Biochemist: Our target is a RelE/ParE family toxin from a type II toxin-antitoxin system of Synechococcales, and the binder is a nanobody.

The target sequence is: MDIRLLDAARDDLRNGWIFYERQLVGLGDRFLDAIEADVRFLSLYAGIHSKVDGFHRLLIRRFPFALYYLVEEERIDIYAILDCRRDPLLIRSRLQTDRPNP

The starting nanobody, numbered sequentially rather than by an antibody scheme, is: EVQLLESGGGEVQPGGSLRLSCAASGFTFSQYIMSWYRQAPGKQREWVSVIWIIGFTKYAESVKGRFTISRDNAKNTLYLQMSSLRAEDTAVYYCTSSRRFSRLNPDTAEYWGQGTLVTVKP

Backbone model:
Amino acid sequence: MDIRLLDAARDDLRNGWIFYERQLVGLGDRFLDAIEADVRFLSLYAGIHSKVDGFHRLLIRRFPFALYYLVEEERIDIYAILDCRRDPLLIRSRLQTDRPNP
Amino acid sequence: EVQLLESGGGEVQPGGSLRLSCAASGFTFSQYIMSWYRQAPGKQREWVSVIWIIGFTKYAESVKGRFTISRDNAKNTLYLQMSSLRAEDTAVYYCTSSRRFSRLNPDTAEYWGQGTLVTVKP
């Protein structure tokens, strides 16, 4: 199953990388590796995660982030990768804005 | 039995373009982080670009905006599209694969190709 990182989610990863790299050189790369470690199982288990605001949510084990995705036939579309500690209203607003039309 | 075979190198004029390819075999390509490194004569090997399996990319500052890394998992092939080439880009370009990536430690690269020469002539 193919994985597609939408533009907003790509920006989320870039911003997360910058945030951790500023704390410790090399930590940004570790953040990306942690995201990939959990995403690796999406091709096996995509769609089993419960939905939040219309998106499946995958909680990242080693960093306080959640990944939000939808399954489109044989493709996984990643819409957002957001810090779980952020204001829930900001997270919801982000997901409602990125939501594809029904 | 792992192989990384670079191709597409050659001579170009300043401002020209080249597309490098790296054909991979002997491992599950879609599960590996792929990178490009280069080494100019008499210089230290330097990182150029990386692409993670989720498609996130990063570039060395010296090539940002001019080079584009991409991968085709169906063809087990990594690409580097180079444009606006300059004399400083003259180097042997190497394809690498790894399960983890660190810009700070090239020893995280598990496999290396033989390299392809790019020469930018005046």

Where do they meet?

Structural biologist: Mostly along the target's helices, where Leu13, Trp17, Leu32 and Val39 offer hydrophobic surface among acidic Glu21, Asp29, Asp33 and Glu36 and basic Arg10, Arg14 and Arg40. The nanobody mainly uses CDR2 and CDR3. Every structure and binding outcome here is predicted from a modelled interface, not measured.

Biochemist: The first trial pairs Phe56→Tyr in CDR2 with Arg100→Phe in CDR3. What happens?

Structural biologist: Phe56 lies against the target's Arg10, Leu13, Arg14 and Leu32, while Arg100 grazes its Asp33. The pair ranks lower. The variant cannot be placed reliably, so contacts cannot tell us which edit is responsible.

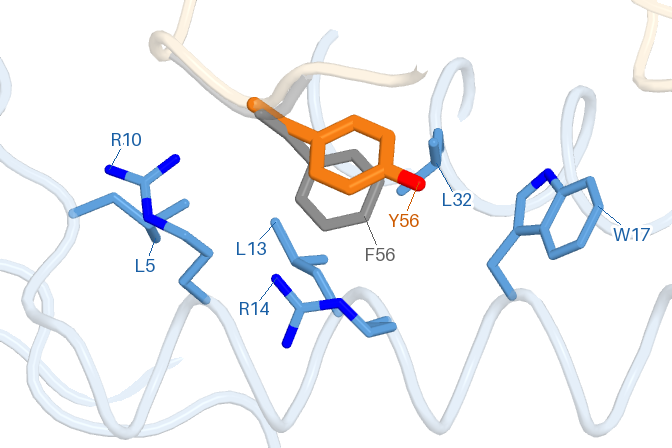
Phe56→Tyr laid onto the parent's pose near target Arg10, Leu13, Arg14 and Leu32, with the old side chain gray, the new one orange and target residues blue. Dashes in these pictures mark polar contacts in a single prediction; the discussion ignores those that don't recur across predictions.

Biochemist: What about Ile33→Val in CDR1 with Trp52→Arg in CDR2?

Structural biologist: The binder's Ile33 brushes target Asp33 and Glu36. Trp52 rests on target Leu32 and Glu36 and hydrogen-bonds to Asp33. Predicted affinity rises sharply, and this becomes the parent sequence. Val33 only grazes Glu36, but Arg52 keeps the packing and forms salt bridges to both acids, which probably explains the gain. Elsewhere, binder Gln31, Phe56 and Arg100 gain contacts with target Arg40, Trp17 and Asp33, respectively.

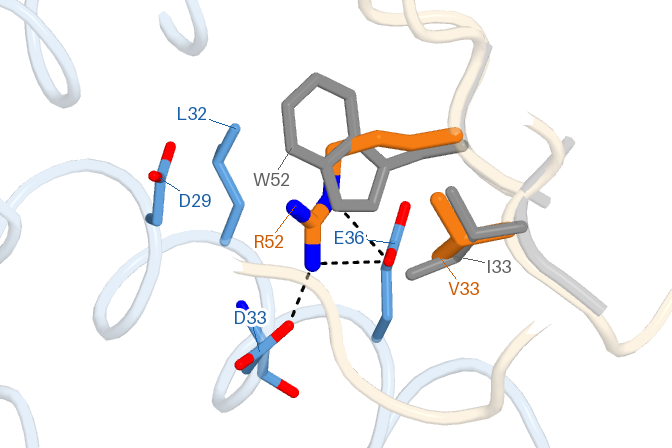
Trp52→Arg and Ile33→Val beside target Leu32, Asp33 and Glu36.

Biochemist: And reversing one of those, with Val33→Ile?

Structural biologist: Val33 has just that light touch on target Glu36. The reversal is predicted to be harmless, though the parent sequence keeps valine. Isoleucine merely skims target Asp33, Glu36 and Arg40. Since either residue serves, the earlier gain belongs to Arg52.

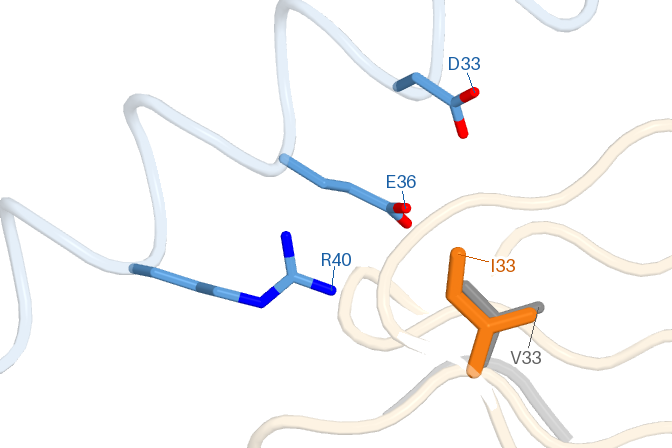
Val33→Ile near target Asp33, Glu36 and Arg40.

Biochemist: How does Phe56→Tyr fare alone?

Structural biologist: Phe56 now touches target Leu13, Arg14, Trp17 and Leu32. The variant ranks about level and is not kept. Tyrosine retains all but Trp17, so either ring seems to fit. That casts suspicion on Arg100→Phe in the first trial, although the parent sequence there is different.

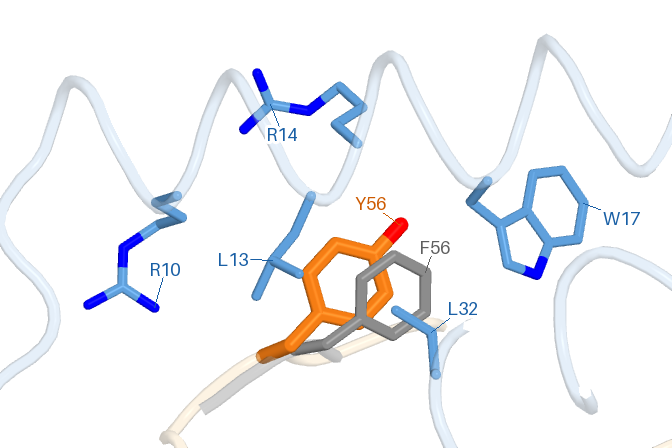
Phe56→Tyr among target Leu13, Arg14, Trp17 and Leu32.

Biochemist: What of Thr57→Ser in CDR2 with Leu104→Ile in CDR3?

Structural biologist: Thr57 has a backbone hydrogen bond with target Arg14, and Leu104 leans on target Val25. The variant is far inferior by the score. Ile104 still reaches Val25, but Ser57 makes no lasting contact. Binder Gln31 gains a hydrogen bond to target Ser43, yet contacts with target Leu13, Trp17 and Glu36 are lost. Altered side-chain branching may reshape the loops, though neither edit is isolated.

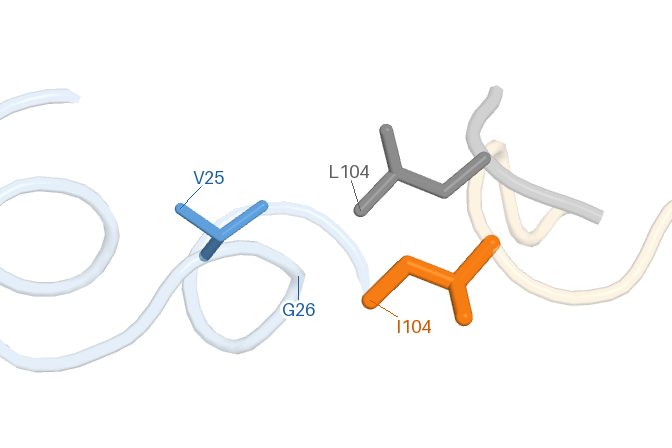
Leu104→Ile beside target Val25 and Gly26.

Biochemist: Then Phe56→Trp with Arg100→Asp?

Structural biologist: Phe56 covers the patch around target Leu13, and Arg100 lies against target Asp33. Together the edits are predicted to destabilize the complex. Tryptophan keeps the same partners, but Asp100 disengages and the binder shifts, its Lys58 and Arg103 leaving target Trp17. Repulsion from Asp33 or the larger ring could be responsible.

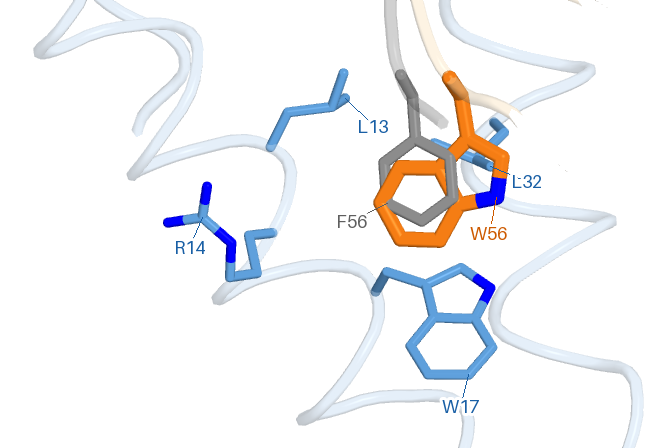
Phe56→Trp among target Leu13, Arg14, Trp17 and Leu32.

Biochemist: What does Arg100→Asn do by itself?

Structural biologist: It replaces the arginine resting on target Asp33. Predicted affinity is essentially unchanged, and the parent sequence stands. Asparagine makes the same contact, so a positive charge seems unnecessary here.

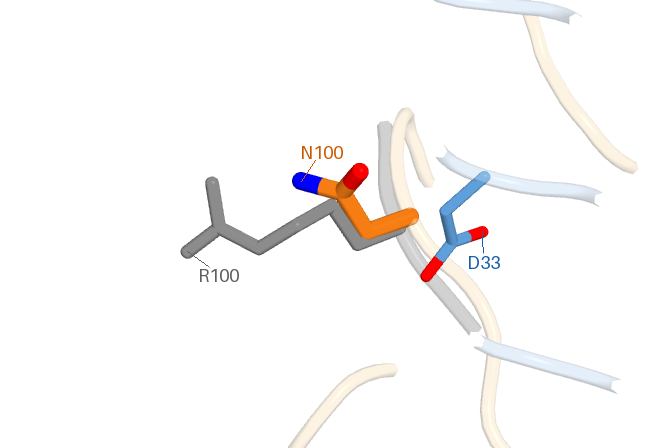
Arg100→Asn next to target Asp33.

Biochemist: And Arg52→Trp with Asn105→Asp in CDR3?

Structural biologist: Arg52 pairs with target Asp33 and Glu36, whereas Asn105 has no stable partner on the target. This ranks lower. Tryptophan preserves the packing but offers a hydrogen bond to Asp33 in place of the salt bridges. Asp105 stays out of contact, so losing arginine is the likelier cause.

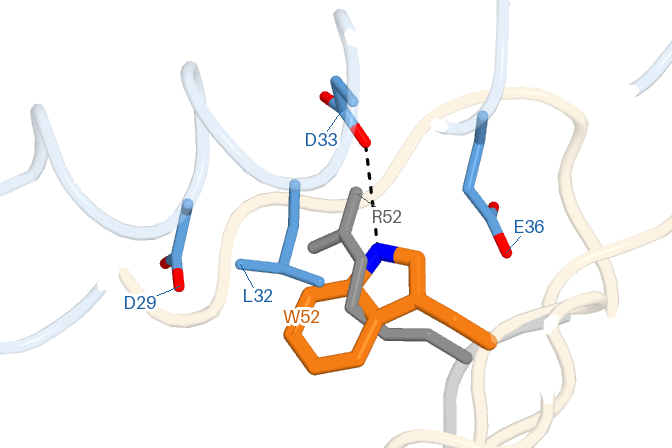
Arg52→Trp beside target Leu32, Asp33 and Glu36.

Biochemist: How about Gln31→Asp in CDR1 with Arg52→Asn?

Structural biologist: Gln31 lies against target Arg40 and shares a backbone hydrogen bond with it, while Arg52 bridges the two acids. The combination is predicted to be very harmful. No dependable arrangement emerges. Short, neutral asparagine presumably cannot replace arginine, but Asp31 may contribute too.

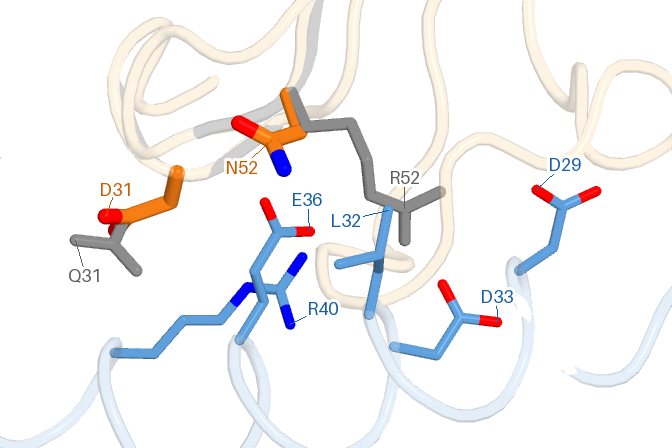
Arg52→Asn and Gln31→Asp laid onto the parent's pose near target Asp33, Glu36 and Arg40.

Biochemist: Within CDR3, what follows from Phe101→Lys and Arg103→Leu?

Structural biologist: Phe101 has a backbone hydrogen bond with target Asp33. Arg103 lies on target Trp17 and forms salt bridges to Glu21 and Asp29. Predicted affinity falls. Leu103 loses hold, the pose moves, and binder Ile53 and Ile54 lose their backbone hydrogen bonds with target Glu36. New salt bridges, from Lys101 to target Asp33 and Lys58 to target Asp29, apparently do not compensate.

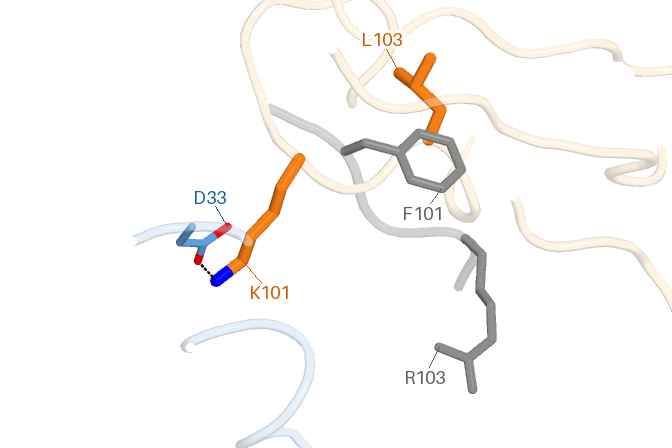
Arg103→Leu and Phe101→Lys near target Asp33, with the old binder laid onto the new pose.

Biochemist: What about Ile54→Gly in CDR2?

Structural biologist: Ile54 nestles against target Leu13, Glu36 and Val39, with a backbone hydrogen bond to Glu36. The variant ranks far lower. Its placement is uncertain, but glycine removes the hydrophobic side chain and may also loosen the loop.

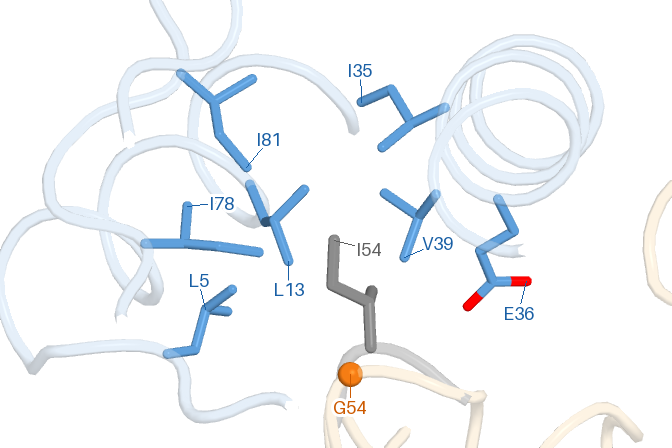
Ile54→Gly laid onto the parent's pose near target Leu13, Glu36 and Val39.

Biochemist: And Arg52→Glu?

Structural biologist: Arg52 touches target Leu32 while pairing with Asp33 and Glu36. The edit is predicted to destabilize the complex severely. There is no trustworthy pose to inspect, but an acid facing two acids is probably repelled.

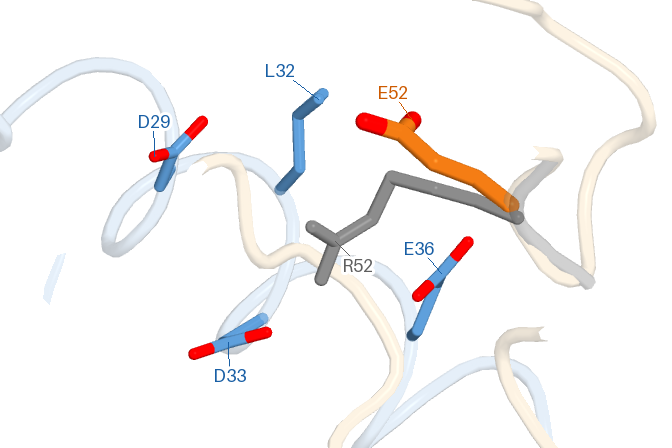
Arg52→Glu laid onto the parent's pose near target Leu32, Asp33 and Glu36.

Biochemist: What do two tyrosines give, Arg52→Tyr and Arg100→Tyr?

Structural biologist: Both arginines meet target Asp33, and Arg52 also reaches Leu32 and Glu36. The result is inferior by the score. The tyrosines preserve the packing without the salt bridges. That again suggests charge matters at binder position 52, though Tyr100 could share the cost.

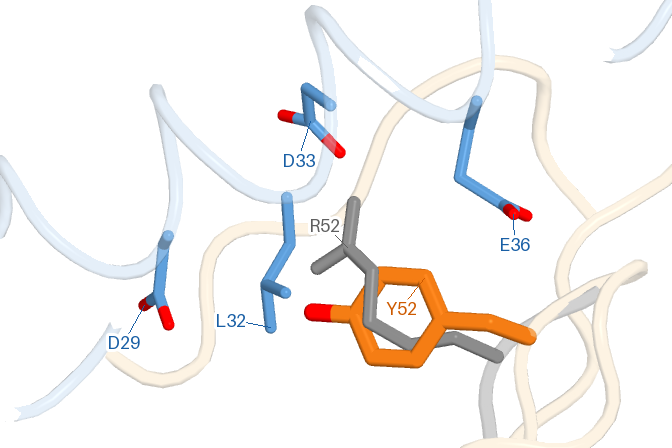
Arg52→Tyr beside target Leu32, Asp33 and Glu36.

Biochemist: How does Phe56→Trp do alongside Arg99→His in CDR3?

Structural biologist: Phe56 sits on its usual patch, and Arg99 has a backbone hydrogen bond with target Arg40. Predicted affinity falls steeply. Trp56 no longer touches target Arg14, His99 disengages, and other CDR3 residues lose contacts with target Asp33 and Trp17. Arg99 may support that loop, but both Trp56 variants rank lower, so the cause remains ambiguous.

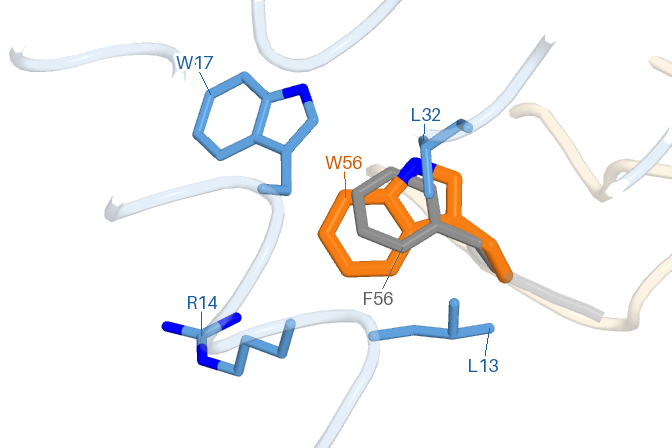
Phe56→Trp with target Leu13, Arg14, Trp17 and Leu32.

Biochemist: And Ile53→Asn in CDR2 with Arg103→Tyr?

Structural biologist: Ile53 contacts target Glu36 and Arg40, while Arg103 spans target Trp17, Glu21 and Asp29. The pair is predicted to be harmful. Asn53 still touches Glu36, but neither it nor Ile54 keeps a backbone hydrogen bond there. Tyr103 holds Glu21 and Asp29 by hydrogen bonds, without salt bridges. Either loss could explain the drop.

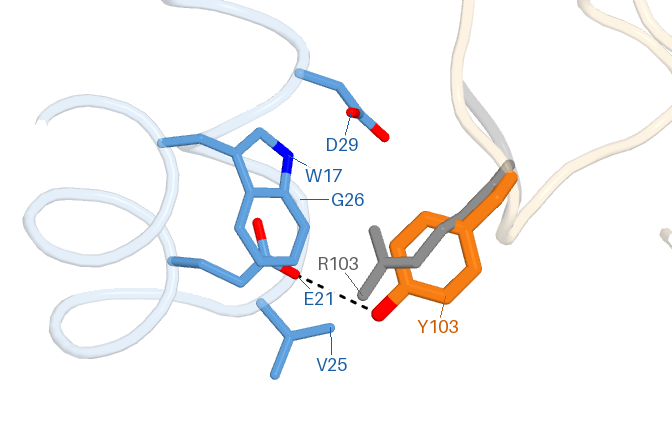
Arg103→Tyr near target Trp17, Glu21 and Asp29.

Biochemist: What happens with Lys58→Gln in CDR2?

Structural biologist: Lys58 rests on target Trp17, close to the target's positively charged Arg14. The edit is predicted to be helpful and joins the parent sequence. Glutamine only brushes target Trp17, Asp29 and Leu32, while binder Phe56 trades target Trp17 for Arg10. Relief of charge repulsion is the likely benefit.

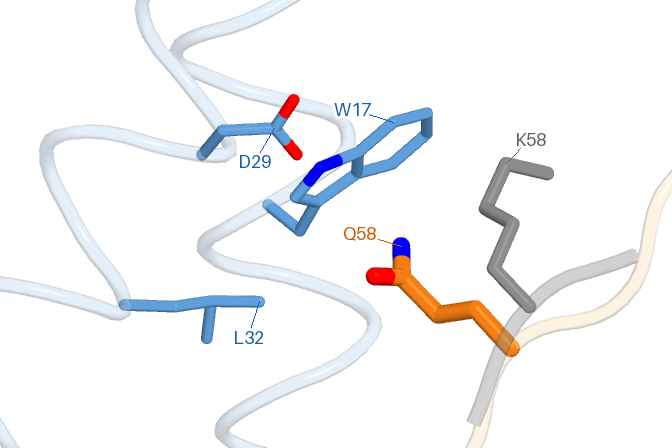
Lys58→Gln near target Trp17, Asp29 and Leu32.

Biochemist: Which design comes out best overall?

Structural biologist: The one carrying Ile33→Val, Trp52→Arg and Lys58→Gln. It ranks far higher than the start, and its interface is predicted with moderate confidence.

Its sequence is: EVQLLESGGGEVQPGGSLRLSCAASGFTFSQYVMSWYRQAPGKQREWVSVIRIIGFTQYAESVKGRFTISRDNAKNTLYLQMSSLRAEDTAVYYCTSSRRFSRLNPDTAEYWGQGTLVTVKP

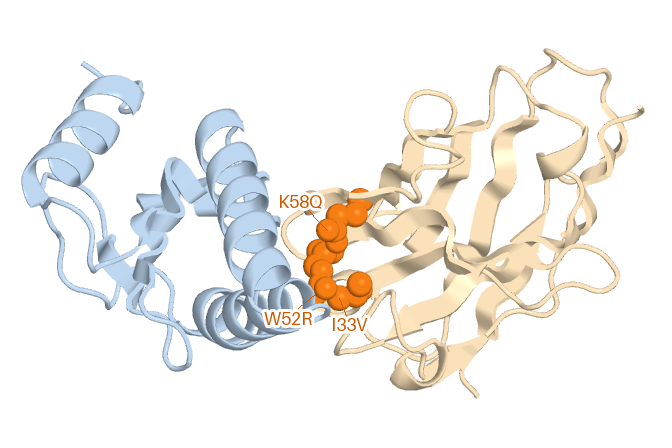
The whole final complex, target pale blue and binder pale orange, with the side chains from Ile33→Val, Trp52→Arg and Lys58→Gln as orange spheres.

Biochemist: So what does this target want from a binder?

Structural biologist: The predictions favor matched charges around hydrophobic packing. In CDR2, that means arginine at 52 facing target Asp33 and Glu36, hydrophobic isoleucine at 54 against target Leu13 and Val39, phenylalanine or tyrosine at 56, and neutral glutamine at 58, where lysine approaches target Arg14. They also favor keeping the backbone hydrogen bonds to target Glu36, and binder Arg103 beside target Glu21 and Asp29, though support for Arg103 comes only from paired edits. Binder position 33 accepts valine or isoleucine, and 100 accepts arginine or asparagine.

They argue against acidic or neutral replacements for Arg52 and against glycine at 54. Less certainly, they discourage tryptophan at 56 and edits at 53, 57, 99 or 104, which accompany lost contacts elsewhere in the loops.